The starting design is a 64-residue minibinder that lays two helices against a largely helical surface of Syntaxin-71-like, from Pentapetalae. All structures and binding outcomes here are computational estimates, and none has been measured.

Target: MSVIDILTRVDAIYKKYEKYDIEKQKDSNIVGDDAFARLYTAVEFDIEAALQKAETASQEKSRASAMAINVEIRRTKARLLDEVPKLQRLAVKKLKSFSARLESEKVMWWST

Starting design: MDKEFIEALKILKEILKRIGRTFLEAIDSDDPEEAEEKIEQAIEDFKEMTEAIDKLKKINEEEQ

Modelled complex:
């Protein structure tokens, strides 16, 4: 399951409950924001690449080839360490936006 | 790559998969209260993600 599929589904939930939105208070980050999905996909790719390169390096018999793979691993590791904190911030933002939307929908659900 | 770093990456990968699955389950729910319960579960997974990220940073600092 890709993160893009997840965010498309989250938009479906938002649309399902949209008609109960009573108040709009600068909620610009709730709908149509793909930044989390793009970074999630990049992080997932980099994690898989790092794991694959590590496996390849452990099997490599040539010292020169193993050293070349380890250079690639270090570059991927550096990229992950930059990307992962950014992903965390976007994930928290996405979660807060979704939780706030659901809370608003629950209030409308019980109103007369 | 350090075995410890590899293990932390595997843990982070599993946490991300759980977060994605929990969001999918919330999407498929017809009940806002059920969806909120699944999001509260995702909040716990985000705490685990924070810990995993901090571990990756510590492992990288120890290698320097």
């Amino acid at each position: 399951m890709s993160v893009i599929d997840i965010l498309t589904r989250v938009d479906a939930i938002y649309k399902k409950y949209e008609k109960y939105d009573i108040e709009k208070q600068k909620d610009s980050n709730i709908v149509g924001d793909d930044a989390f999905a793009r970074l999630y996909t990049a992080v997932e790719f980099d994690i898989e690449a790092a794991l694959q390169k590590a496996e390849t390096a452990s099997q490599e018999k040539s010292r020169a080839s193993a050293m070349a793979i380890n250079v690639e691993i270090r570059r991927t590791k550096a990229r992950l360490l930059d990307e992962v904190p950014k992903l965390q911030r976007l994930a928290v933002k996405k979660l807060k936006s979704f939780s706030a939307r659901l809370e608003s929908e629950k209030v409308m659900w019980w109103s007369t | 790559m350090d075995k410890e770093f590899i293990e932390a990456l595997k843990i982070l990968k599993e946490i991300l998969k759980r977060i994605g699955r929990t969001f999918l389950e919330a999407i498929d729910s017809d009940d806002p209260e059920e969806a909120e319960e699944k999001i509260e579960q995702a909040i716990e997974d985000f705490k685990e993600m924070t810990e995993a990220i901090d571990k990756l940073k510590k492992i990288n600092e120890e290698e320097q």

On the binder's first helix, L9, L12 and L16 cover a hydrophobic stretch including the target's Y40, I47, L51 and V84. On its second, I39 and F46 meet the target's A91, V92, L95, F98 and L102. Binder K13, E36 and E63 form salt bridges with target E48, K106 and K77, respectively.

## Design 1

What is the predicted binding consequence of F to Y at position 23, P to V at 32 and T to I at 50?

Essentially none, so the working design stays. In a shifted pose, Y23 hydrogen-bonds to target D34 and V32 reaches target L102, but I50 loses threonine's hydrogen bond to target Q88. These changes may offset each other.

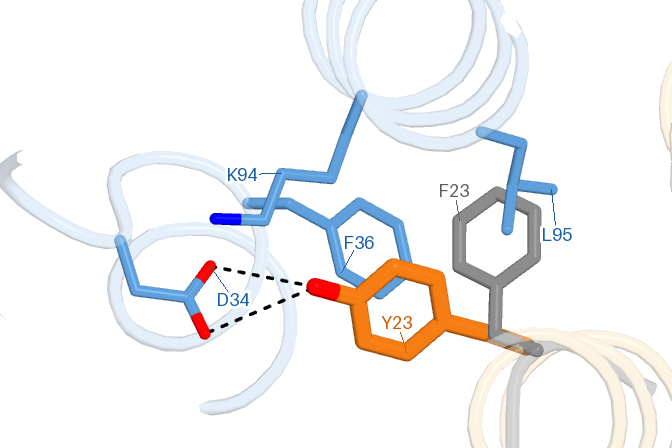
F to Y at position 23 near target D34, F36, K94 and L95, with the old binder overlaid on the new pose (old side chain gray, new orange, target blue). In every panel, a dashed line is a polar contact in that particular model; some don't hold up in repeat predictions, and the text doesn't count them.

## Design 2

Is a gain, a loss or no change predicted from L to K at position 16, K to I at 17, A to P at 35 and I to V at 43?

A large loss, with no reliable placement on the target. Lysine puts a charge where L16 touched target Y40 and L87, and proline may disrupt the second helix. The set is dropped.

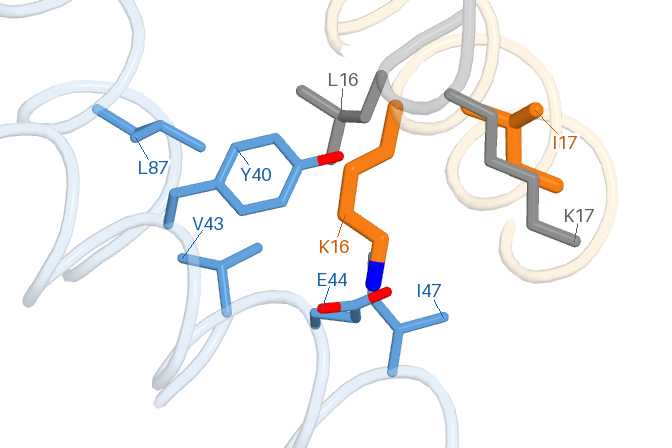
L to K at position 16 and K to I at 17, overlaid on the earlier pose near target Y40, I47 and L87.

## Design 3

Do K to R at position 10, A to F at 42 and F to Y at 46 make the modelled binder less effective?

No, about equally effective, and none is kept. R10 still touches target L51, while F42 settles against target L95 as Y46 leaves it, perhaps an even trade.

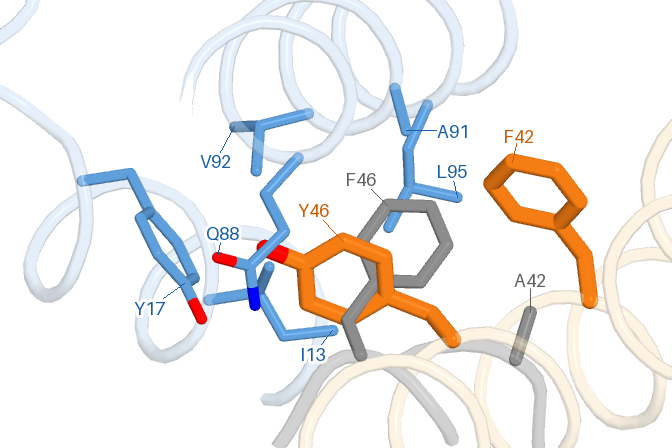
F to Y at position 46 and A to F at 42, near target A91, V92 and L95.

## Design 4

Is the predicted effect on affinity positive, negative or null for L to H at position 12, A to G at 26, F to H at 46 and K to L at 57?

Negative, so all are discarded. The pose is uncertain, but polar histidines probably suit neither L12's site at target I47 and V84 nor F46's at A91, V92 and L95.

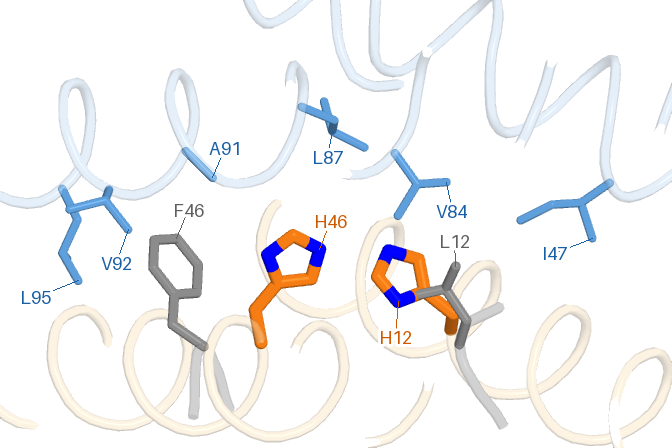
F to H at position 46 and L to H at 12, overlaid on the earlier pose near target I47, V84 and L95.

## Design 5

What happens to predicted binding with L to F at position 9, G to Y at 20 and T to L at 50?

It falls, and the working design stands. No dependable pose emerges. Phenylalanine may crowd L9's place among target I47, L51 and L80, and tyrosine needs far more room than glycine.

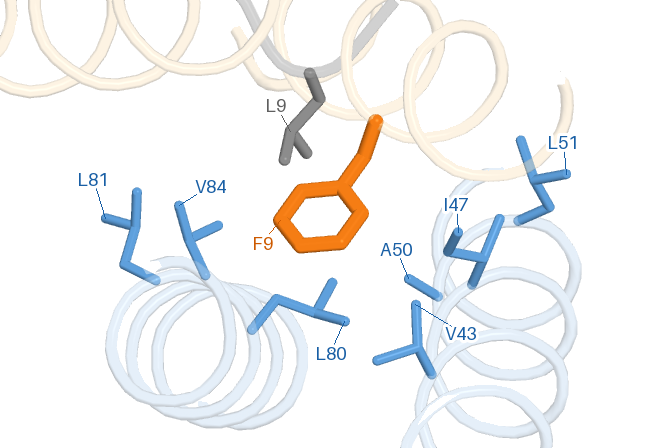
L to F at position 9, near target I47, L51 and L80.

## Design 6

Do the predictions show gain, loss or no change from M to D at position 1, G to L at 20, M to Y at 49 and T to Y at 50?

A large loss, so none is retained. Without a trustworthy pose the cause is unclear, though adjacent tyrosines may be too bulky where M49 and T50 met target Q88.

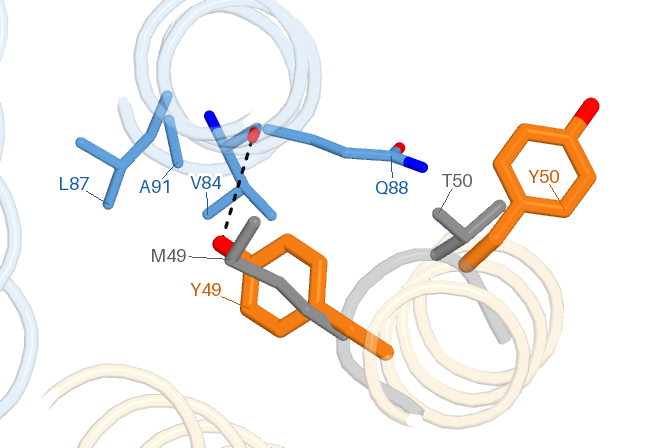
M to Y at position 49 and T to Y at 50, near target V84, L87 and Q88.

## Design 7

Is the binder expected to be less effective with L to K at position 9, K to E at 13, L to I at 24 and F to A at 46?

Yes, much less, and the set is rejected. No pose is convincing. Plausibly, K9 brings charge into a hydrophobic site, E13 repels K13's former partner, target E48, and A46 leaves a gap.

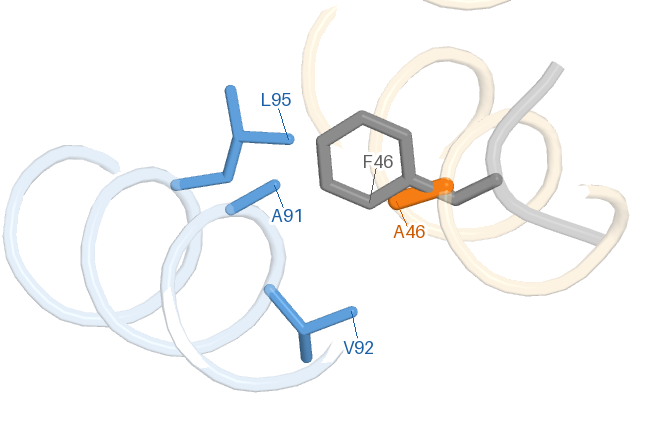
F to A at position 46, near target A91, V92 and L95.

## Design 8

Which way does predicted affinity move with L to Q at position 16, I to V at 27 and E to D at 33?

Down, with the placement uncertain, so these are abandoned. Only L16 had steady target contacts, suggesting that the patch at target Y40 and L87 disfavors polar glutamine, as it may lysine.

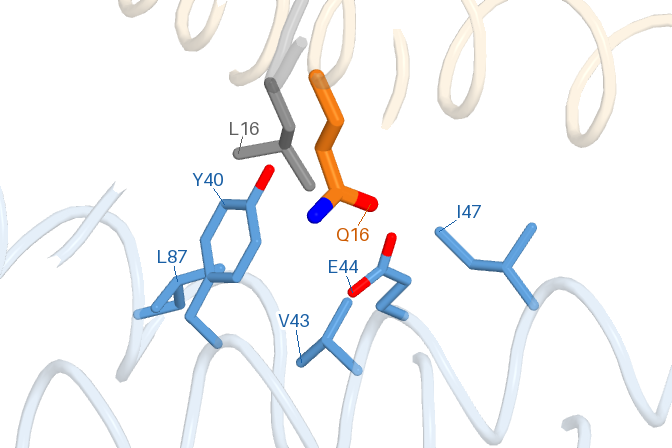
L to Q at position 16, near target Y40, I47 and L87.

## Design 9

How does computed binding respond to E to R at position 33 and I to V at 39?

It hardly changes, and neither is adopted. Position 33 stays clear of the target. The shorter V39 gives up target L102 but keeps F98, which seems sufficient here.

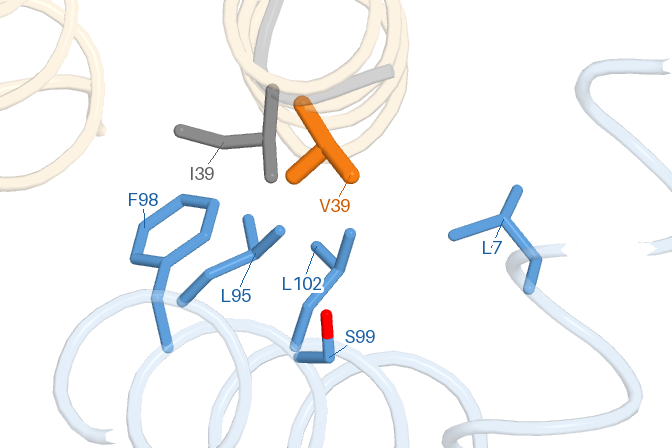
I to V at position 39, near target F98 and L102.

## Design 10

Gain, loss or no change in predicted binding from K to R at position 13 and E to V at 40?

A gain, and this becomes the working design. R13 preserves the salt bridge to target E48 and the contact with I47, and also reaches L51. Position 40 has no lasting target contact, so arginine is the likelier contributor, though it is not tested alone.

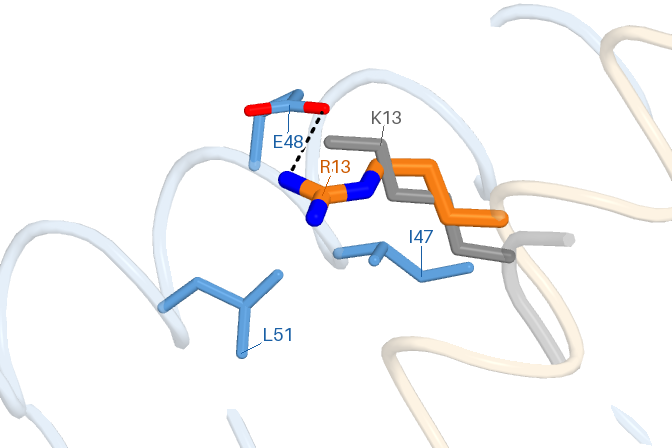
K to R at position 13, near target I47, E48 and L51.

## Design 11

Do A to I at position 26, F to L at 46 and I to L at 53 weaken predicted binding?

No, they strengthen it greatly, and all join the working design. I26 reaches target F98, which alanine did not steadily touch in the previous working design. L46 sits against target A91 and V92 rather than L95, and L53 trades target Q88 for P85 while keeping V84. Binder L16 and M49 also pick up target L87, suggesting a closer hydrophobic fit overall.

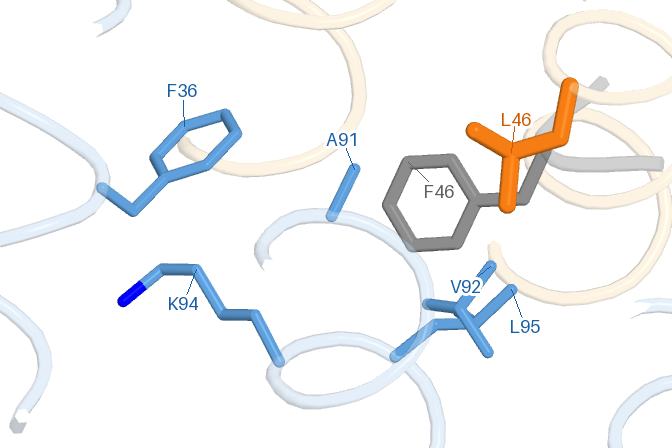
F to L at position 46, near target A91, V92 and L95.

## Design 12

Is the modelled effect on affinity positive, negative or null for F to W at position 23, E to Q at 36, I to V at 39 and L to I at 56?

Strongly negative, so none survives. W23 loses phenylalanine's contacts with target F36, A91 and F98, and Q36 exchanges the salt bridge to target K106 for a hydrogen bond to S99. Binder L9, L12 and L16 also shed contacts, so the larger ring may unseat the helix.

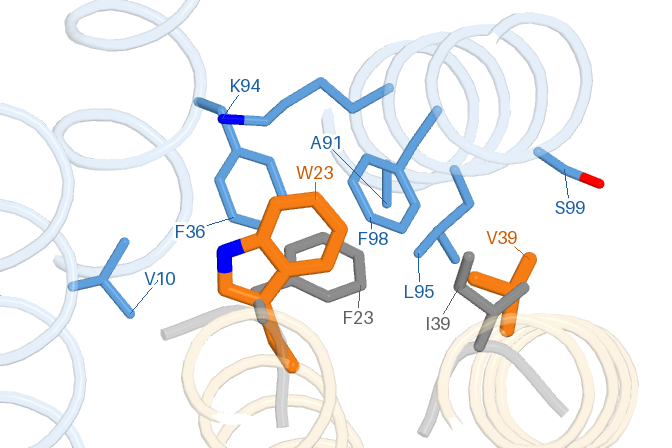
F to W at position 23 and I to V at 39, near target F36, K94, L95 and F98.

## Design 13

What do F to L at position 5, E to L at 36 and L to F at 46 mean for predicted binding?

Reduced binding, and the working design holds. L5 still meets target K77, but L36 cannot form the salt bridge to target K106, and F46 leaves target V92. This fits a preference for leucine at 46 without isolating it.

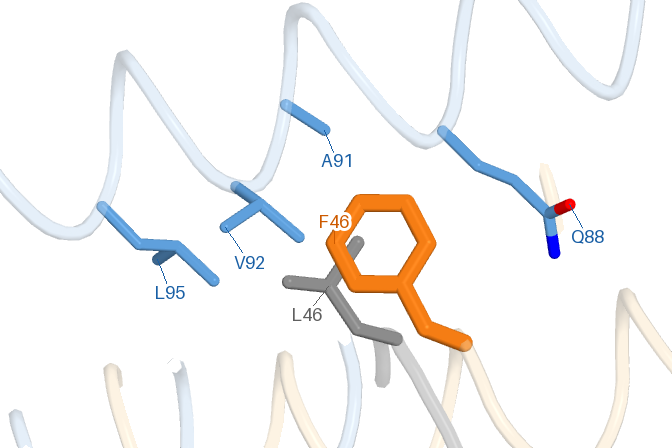
L to F at position 46, near target Q88, A91, V92 and L95.

## Design 14

Is a gain, a loss or no change expected from L to I at position 12, I to M at 26, I to Y at 43 and K to Y at 57?

Little change, so they are left behind. Y43 reaches target M1, I6, R9 and V10, and Y57 hydrogen-bonds to the backbone of target L81. However, I12 loses target V84 and only grazes I47, possibly cancelling those additions.

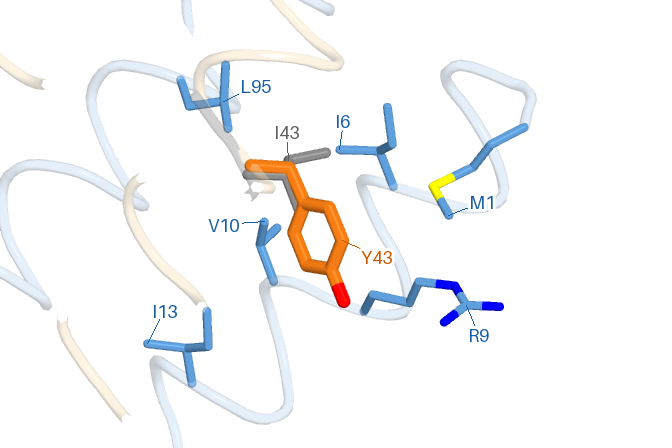
I to Y at position 43, near target M1, I6, R9 and V10.

## Design 15

Do I to L at position 43 and E to D at 44 make the binder less effective in the predictions?

No, about as effective, and neither is taken up. Both are conservative substitutions: L43 touches target L95 more fully, while position 44 remains off the interface.

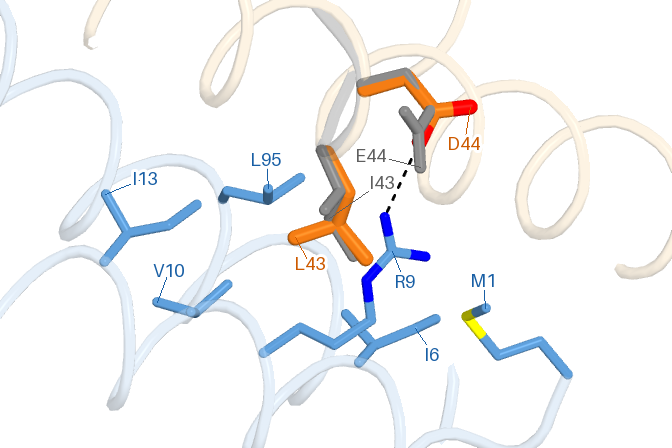
I to L at position 43 and E to D at 44, with target V10 and L95.

## Design 16

Does predicted affinity rise, fall or hold with I to M at position 39 and T to I at 50?

It falls, so both are dropped. M39 keeps target F98 but exchanges L95 and L102 for S99, and I50 cannot hydrogen-bond to target Q88. Design 1 tolerated I50, so its cost may depend on context, or methionine may be responsible.

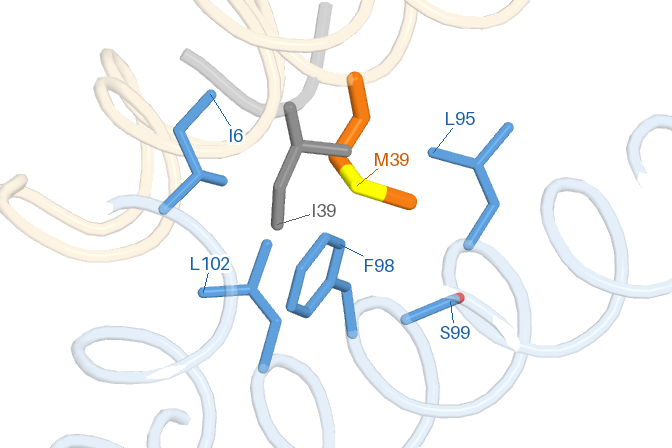
I to M at position 39, near target L95, F98, S99 and L102.

## Design 17

What is the predicted result of G to A at position 20, I to E at 27, P to F at 32 and N to H at 60?

Enhanced binding, and all are carried forward. A20 rests on target Y40, and F32 spreads across target L102, E105, K106 and W109, where proline made only glancing contact. E27 forms a salt bridge with target K94, despite the like charge of nearby D34. Together these seem to outweigh the hydrogen bond to target K77 that is lost with N60.

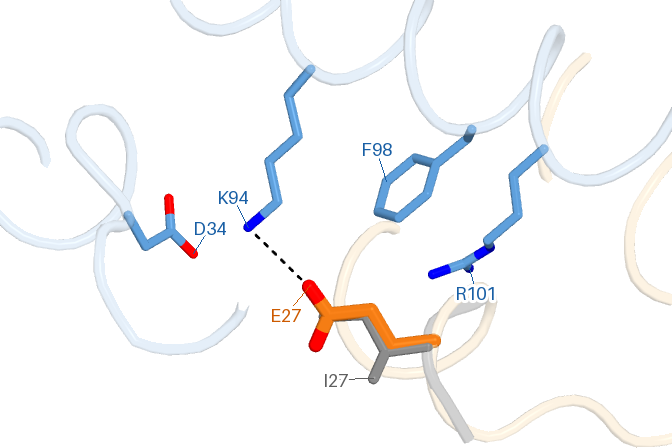
I to E at position 27, near target D34, K94 and F98.

## What the target favors

Design 17 is the best overall, with a confidently modelled interface and predicted binding far better than at the start.

Final design: MDKEFIEALKILREILKRIARTFLEIEDSDDFEEAEEKIVQAIEDLKEMTEALDKLKKIHEEEQ

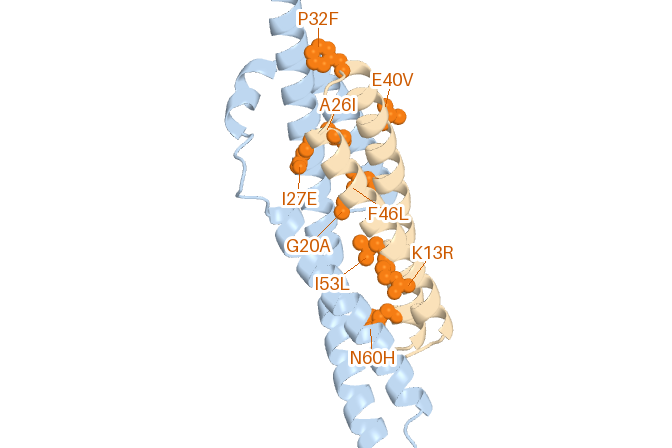
The whole final complex, with the target pale blue, the binder pale orange and side chains that differ from the start as orange spheres.

Since substitutions come in groups, individual preferences are inferences. The predictions favor leucines at binder positions 9, 12, 16, 46 and 53 against the target's hydrophobic surface, isoleucines at 26 and 39 beside target F98, and phenylalanines at 23 and 32. Small alanine suits position 20, facing target Y40. Polar partners complete the interface: binder R13 with target E48, E27 with K94, E36 with K106, E63 with K77, and T50 with Q88.

They disfavor designs with polar or charged side chains at 9, 12 or 16, histidine or alanine at 46, bulk at 20, tryptophan at 23, proline at 35, or a broken salt bridge at 13 or 36.